Side-chain replacements in a minibinder against a Variovorax repeat protein

The target is a tetratricopeptide repeat-containing protein from Variovorax, possibly one domain of it. Its binding site is largely helical and mixes hydrophobic, polar and charged side chains.

Target sequence: MKSQVDATRTLRGVVQSLGLSKHSVLRLIELGFVTPIKDDGNAWKFSFQDIVLLRSAQELRSARIPTRQILKALQQLKVTLPDELPLLGLRITAEGNRVTVRSADAHWEPESGQLILDLQIATGGGSVSFLPQDEADAADSAGLADRFARAEALEERAPEAAEALYRQILTDDPSYAHAYLNLGFMLCETGRCESAAALYEDGLRFCPDDPLMHFNRAVALEGIGNIDGALESYEESLRLQPDLLDAHRNAALLYADAGQQQMAIRHFSAFKRLQPERPLRSP

Starting sequence of the 93-residue minibinder: EIEKHQAAVEYYRDLLDNQGPKMSSDELWRLLDALEELQRAAKADFYRKFFEGTLTAEEIIIMFAIFADIFSLLVRAYTLLLKRNDKGRYNRL

Predicted structure:
């Protein structure tokens, strides 16, 4: 979510204030060095980052720096400057404060706090009337929790029996999220991450909004070398639960391995912010 | 000012190159705090000079390199810290 762009950030305003030609500005948009948005009137609106990039390009061209160096420098600047990150967006959005952003998780953004409360307000409940169920039906229903506990106990000493029991649980209740989570973990630990990924895909058909399911799918996909799929699944888990510390850690490390430094830093910063108290006063 | 930022980048690069794997978790957290402060200070200097119009093209290129270096050092330090605690707790509550 971006802060409001003021009227001086129009194409005409940028051309006049920076002394760039309209053609040059449009060319830079085409090349992706700046990414302005279009407002309701189909006119370009430039962000603060866009203006910084455009002015930097103008200074480099005025100094007769070779075009290749200019393009490299602009790409490096774009990677290091947040286009909508809270530090710049907070300074800008403090005036416009009509947007809903997660930046309040970094501090005082009311819409992020409001969104979290809205998710918790959506509670539903149904109670079933007491009906006498015979022992056979009661044993099946009560047995799911007991079978889950038995599967957990069997994981170390009888992993094949634990797997069979988890699969039996899922046959009886395909929405039993913890059985997917535990079974998929076992599969990954024994090197069967492709099977774990398929299992989590099945689980997501019945538990599509479970953030841990998306997280575990990402771990499994990472284990089979599907980096893009893993990152997508980590991001989905974070869309569902933005404070999932392990997802930030894993996504950050994976982005770093993929050379995506800006994305890595975003998740590292979130990980650091979400940390419990640290001993910062040590020598 | 730019020279101070360059010197700080080189100091922290040398620290990570020579001592990184040996640094304790507490030392890595302090390094991360220092790198983030360096990033904040360098960004503040860049923005101030940029809007005042006092940056030459050469200084802009040098500042770009400084920002890229700080990002790289942050990634290196975070990676060292976080891989120490990665025990495979990915799939359970």

None of these binders has been made or assayed, so all structures and binding effects are computed. Each variant is compared with the parent sequence, the best design up to that point.

1. What follows from Tyr47→Ser in the binder's second helix? Prediction: Computed binding is about the same, and the parent sequence stays. Tyrosine rests against target Leu88, whereas serine only grazes target Phe48. The binder shifts and its Phe51 meets target Val5, which may offset the loss of the ring.

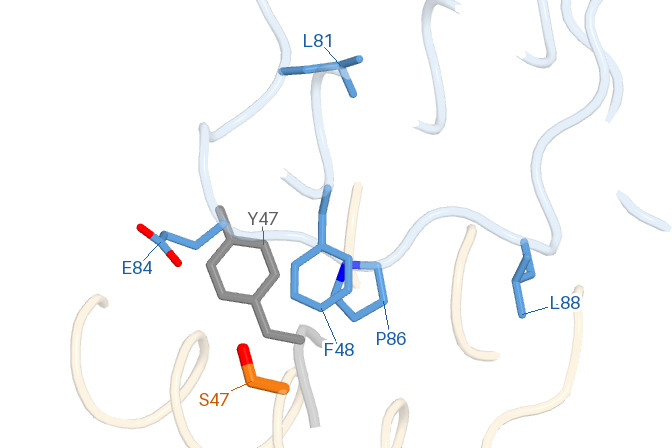
Tyr47→Ser, with the old side chain in gray, the new one in orange, and target residues including Phe48 and Leu88 in blue. Each close-up shows one of several predicted models, with close polar atoms joined by dashes; the text follows the consensus of the predictions, so the two can differ.

2. How does Lys83→Arg in the third helix fare? Prediction: The variant ranks higher and becomes the parent sequence. Both side chains lie against target Leu253, but arginine adds a salt bridge to target Asp257, probably because its longer reach and broad charged tip suit that carboxylate. Binder Tyr78 also gains contact with target Ile265.

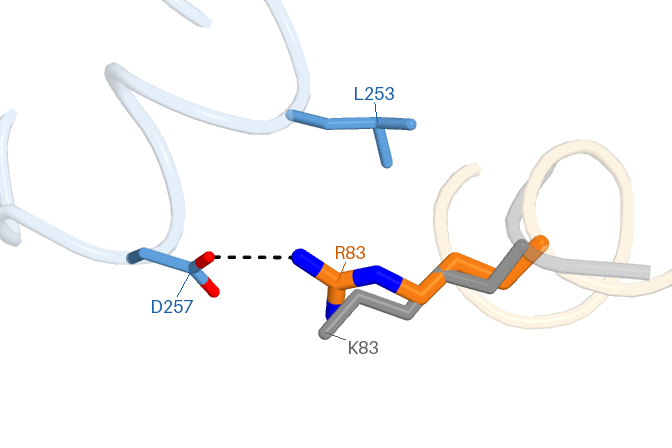
Lys83→Arg with target Leu253 and Asp257.

3. What is the effect of Arg92→Tyr in the binder's terminal loop? Prediction: Modelled binding is essentially unchanged, so arginine remains. It pairs with target Glu155 and leans on target Phe185, while tyrosine merely brushes target Leu181 and Asn216. Binder Asn91 also loses its backbone hydrogen bond to target Asn216. The contacts do not explain why these losses are tolerated.

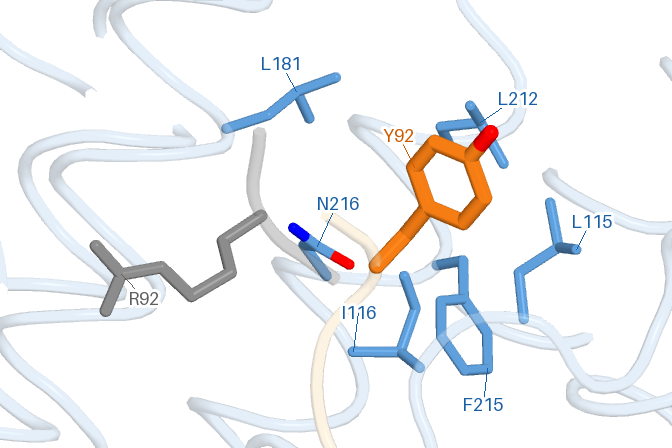
Arg92→Tyr, with the old binder overlaid on the new pose, beside target Leu181 and Asn216.

4. What happens with Phe64→Ala in the third helix? Prediction: Computed binding goes up, and the replacement is carried forward. Phenylalanine touches target Leu77, whereas alanine nestles among target Ala73, Gln76 and Leu77. Binder Lys43 now hydrogen-bonds to the backbone of target Thr80 and meets target Leu81, and binder Phe46 reaches Leu77, although binder Tyr78 leaves target Ile265. A methyl group plausibly lets the helices settle closer than a bulky ring allows.

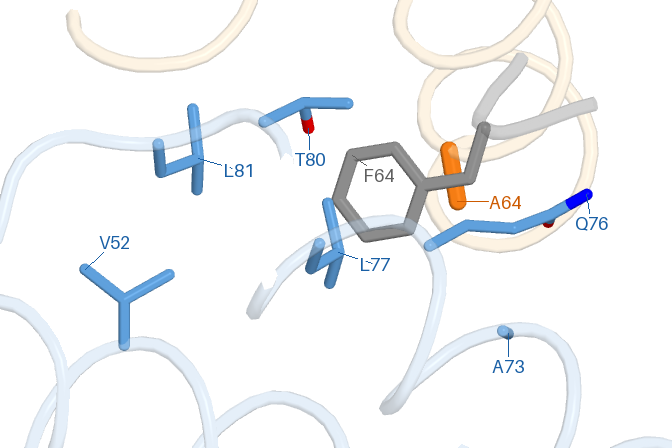
Phe64→Ala with target Ala73, Gln76, Leu77, Thr80 and Leu81.

5. Where does Thr79→Met in the third helix leave the design? Prediction: Modelled binding is much weaker, and threonine is kept. Threonine contacts target Leu253, and methionine extends to target Ala256 and Phe268 as well. Among other changes, however, binder Lys43 and Phe67 both lose target Leu81. The longer side chain may act as a wedge, gaining local contact while disturbing the fit farther away.

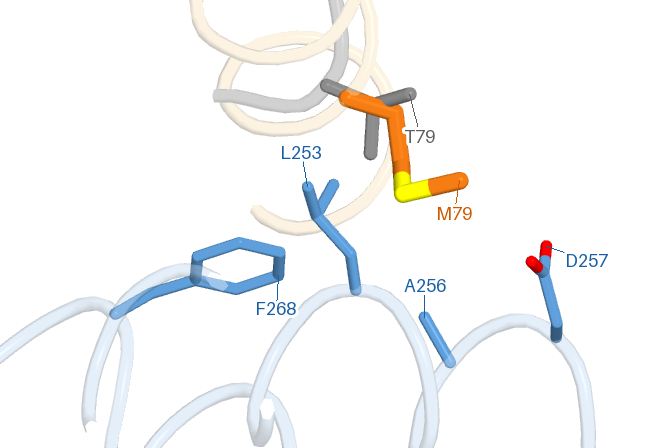
Thr79→Met with target Leu253, Ala256 and Phe268.

6. How does Tyr90→Phe in the terminal loop compare? Prediction: It ranks about level with the parent sequence and is not adopted. Either ring sits against target Phe185, Cys188 and Val219. Phenylalanine also touches target Asn216, while binder Arg92 loses a hydrogen bond to target Asn182. The ring seems to do the work here, with little need for the hydroxyl.

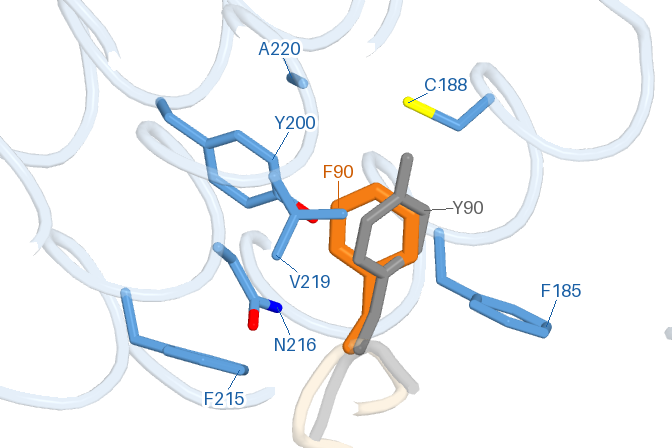
Tyr90→Phe with target Phe185, Cys188, Asn216 and Val219.

7. What does Ala65→Lys in the third helix do? Prediction: Computed binding holds steady, and alanine stays. Both residues make only glancing contact with target Gln76, which suggests that the added length and charge lie mostly outside the interface.

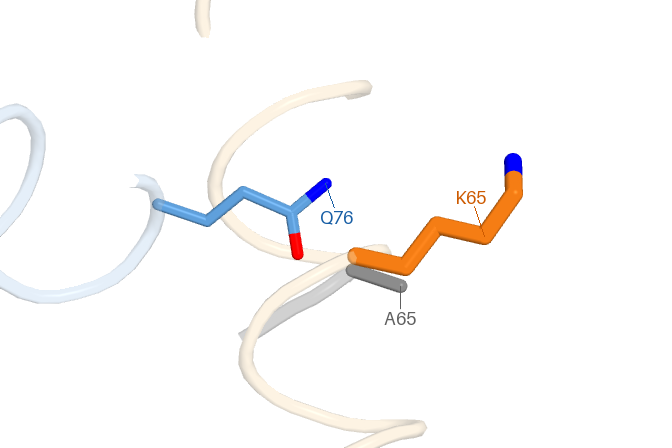
Ala65→Lys with target Gln76.

8. What comes of Arg92→Gly in the terminal loop? Prediction: The variant ranks lower and is set aside. In the parent sequence, arginine forms a salt bridge with target Glu155, hydrogen-bonds to target Asn182 and lies against target Phe185. Glycine only skims target Leu212, Phe215 and Asn216, and binder Tyr90 loses target Cys188 and Val219. Since tyrosine is tolerated here, the missing charge is unlikely to be the whole cause. Glycine's flexibility and lack of bulk may unsettle the loop.

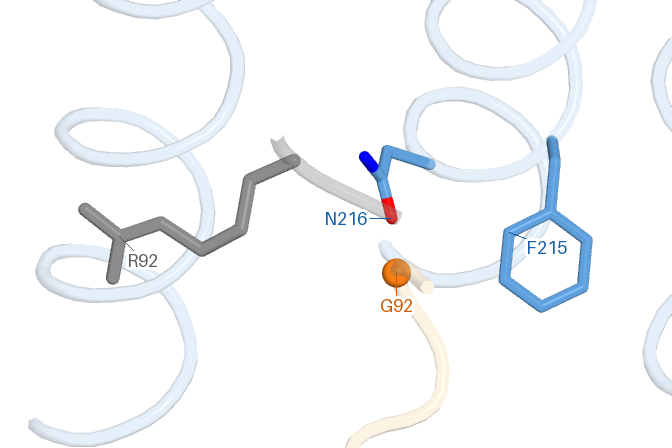
Arg92→Gly, with the old binder overlaid on the new pose, beside target Phe215 and Asn216.

9. How does the design respond to Leu32→Ile in the second helix? Prediction: Modelled binding is improved, making this the new parent sequence. Each isomer scarcely reaches target Lys272. Far away, target Asn182 trades its hydrogen bond with binder Arg92 for a backbone hydrogen bond with binder Leu93. The local contacts do not explain the gain.

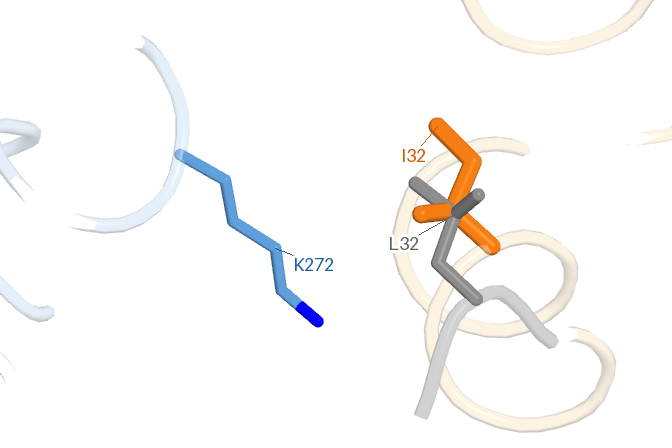
Leu32→Ile with target Lys272.

10. What follows from Phe71→Gln in the third helix? Prediction: There is no clear change in computed binding, so phenylalanine remains. Its ring fits against target Thr80, Gln262 and Ile265, which glutamine touches only lightly. Binder Lys43 and Phe67 lose target Leu81, while binder Trp29 and Asp33 gain contact with target Arg278 and Arg281, respectively. This partly polar patch may accept an amide as readily as a ring.

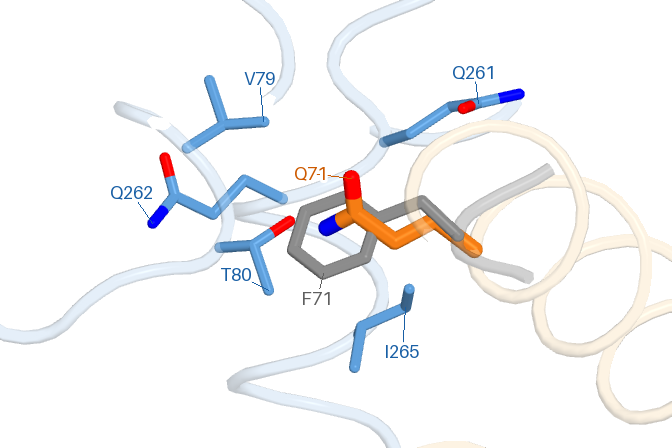
Phe71→Gln with target Val79, Thr80, Gln261, Gln262 and Ile265.

11. How does Val75→Leu in the third helix fare? Prediction: Computed binding goes down, and valine is retained. Leucine keeps valine's contacts with target Gln261 and Ile265 and adds target Phe268. Yet binder Leu74 loses Ile265, binder Thr79 loses target Leu253, and binder Leu93 loses its bond to target Asn182. The extra carbon may hold the neighboring helix surface away from the target.

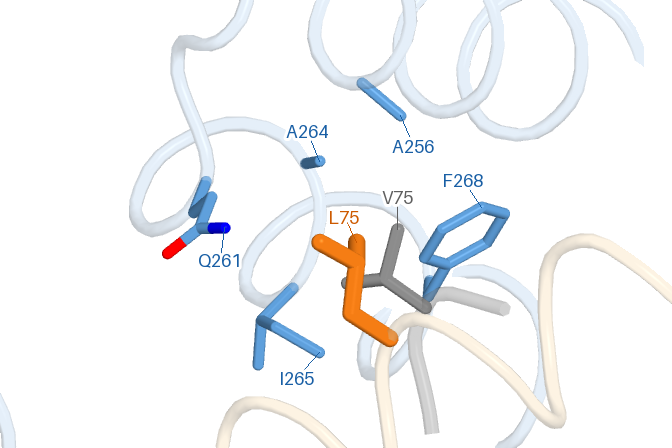
Val75→Leu with target Gln261, Ile265 and Phe268.

12. What is the effect of Glu52→Ala in the second helix? Prediction: The variant ranks about the same, leaving the parent sequence in place. Glutamate hardly touches target Arg98, and alanine has no consistent partner. Opposite charges in such marginal contact apparently contribute little.

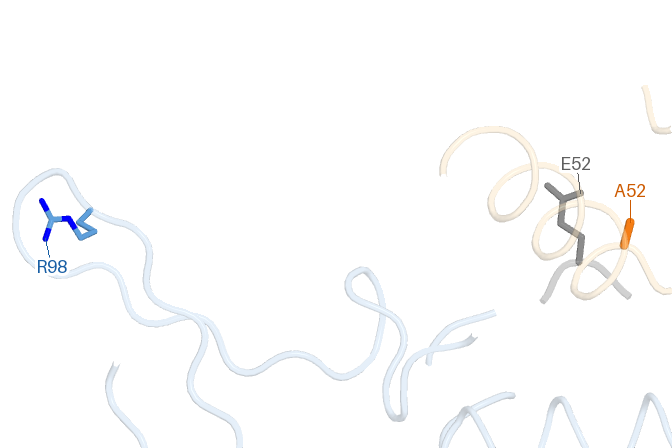
Glu52→Ala with target Arg98.

13. What happens with Trp29→Lys in the second helix? Prediction: Modelled binding is reduced, so tryptophan stays. Its broad ring lies against target Phe271, Lys272 and Gln275, whereas lysine finds no lasting contact. Binder Ala57 also loses target Glu59, and binder Leu93 its bond to target Asn182. A slender, positive side chain probably cannot replace that flat surface, particularly beside a target lysine.

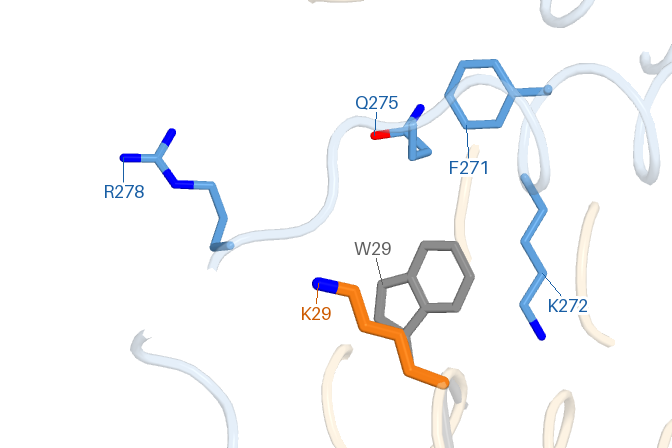
Trp29→Lys with target Phe271, Lys272, Gln275 and Arg278.

14. How does Asn91→Asp in the terminal loop compare? Prediction: Computed binding is effectively unchanged, and asparagine is kept. Both residues contact target Leu212 and Phe215 and make a backbone hydrogen bond to target Asn216. Aspartate brings a like charge near target Asp246, and binder Leu93 loses its bond to target Asn182, without evident cost. Shape and backbone placement may matter more than charge here.

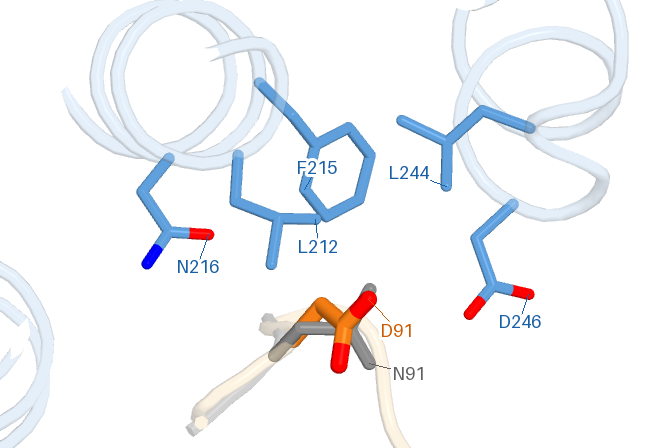
Asn91→Asp with target Leu212, Phe215, Asn216 and Asp246.

15. What does Asp33→Lys in the second helix do? Prediction: Computed binding goes down sharply, and the parent sequence stands. Aspartate forms a salt bridge with target Lys272, while lysine makes no stable contact. Binder Lys43 and Phe67 also lose target Leu81. Reversing the charge likely turns attraction into repulsion along this basic stretch of the target.

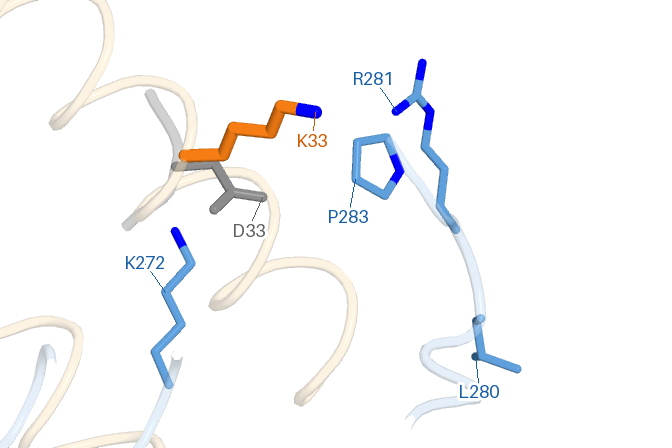
Asp33→Lys with target Lys272 and Arg281.

The best design combines Leu32→Ile/Phe64→Ala/Lys83→Arg. It ranks far higher than the start, and its interface is predicted with confidence.

Final sequence: EIEKHQAAVEYYRDLLDNQGPKMSSDELWRLIDALEELQRAAKADFYRKFFEGTLTAEEIIIMAAIFADIFSLLVRAYTLLLRRNDKGRYNRL

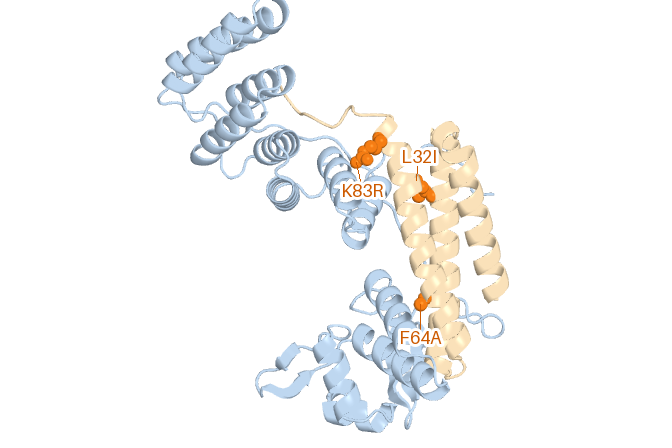
The whole final complex, with the target in pale blue, the binder in pale orange, and side chains that differ from the start as orange spheres.

The predictions favor charge pairing at two places: an acid at binder position 33 for target Lys272, and arginine at 83 for target Asp257. They also favor a broad ring at 29, alanine at 64 against target Ala73, Gln76 and Leu77, and compact valine and threonine at 75 and 79. Isoleucine is preferred to leucine at 32, for unclear reasons. In the terminal loop, either tested ring serves at 90, and either arginine or tyrosine at 92. Binder Phe46, Phe50, Ile60, Ile61, Phe67 and Leu82 supply further hydrophobic contact in the model, though no variant probes them. The choices predicted to weaken binding, and so to avoid, are lysine at 29 or 33, longer side chains at 75 or 79, and glycine at 92.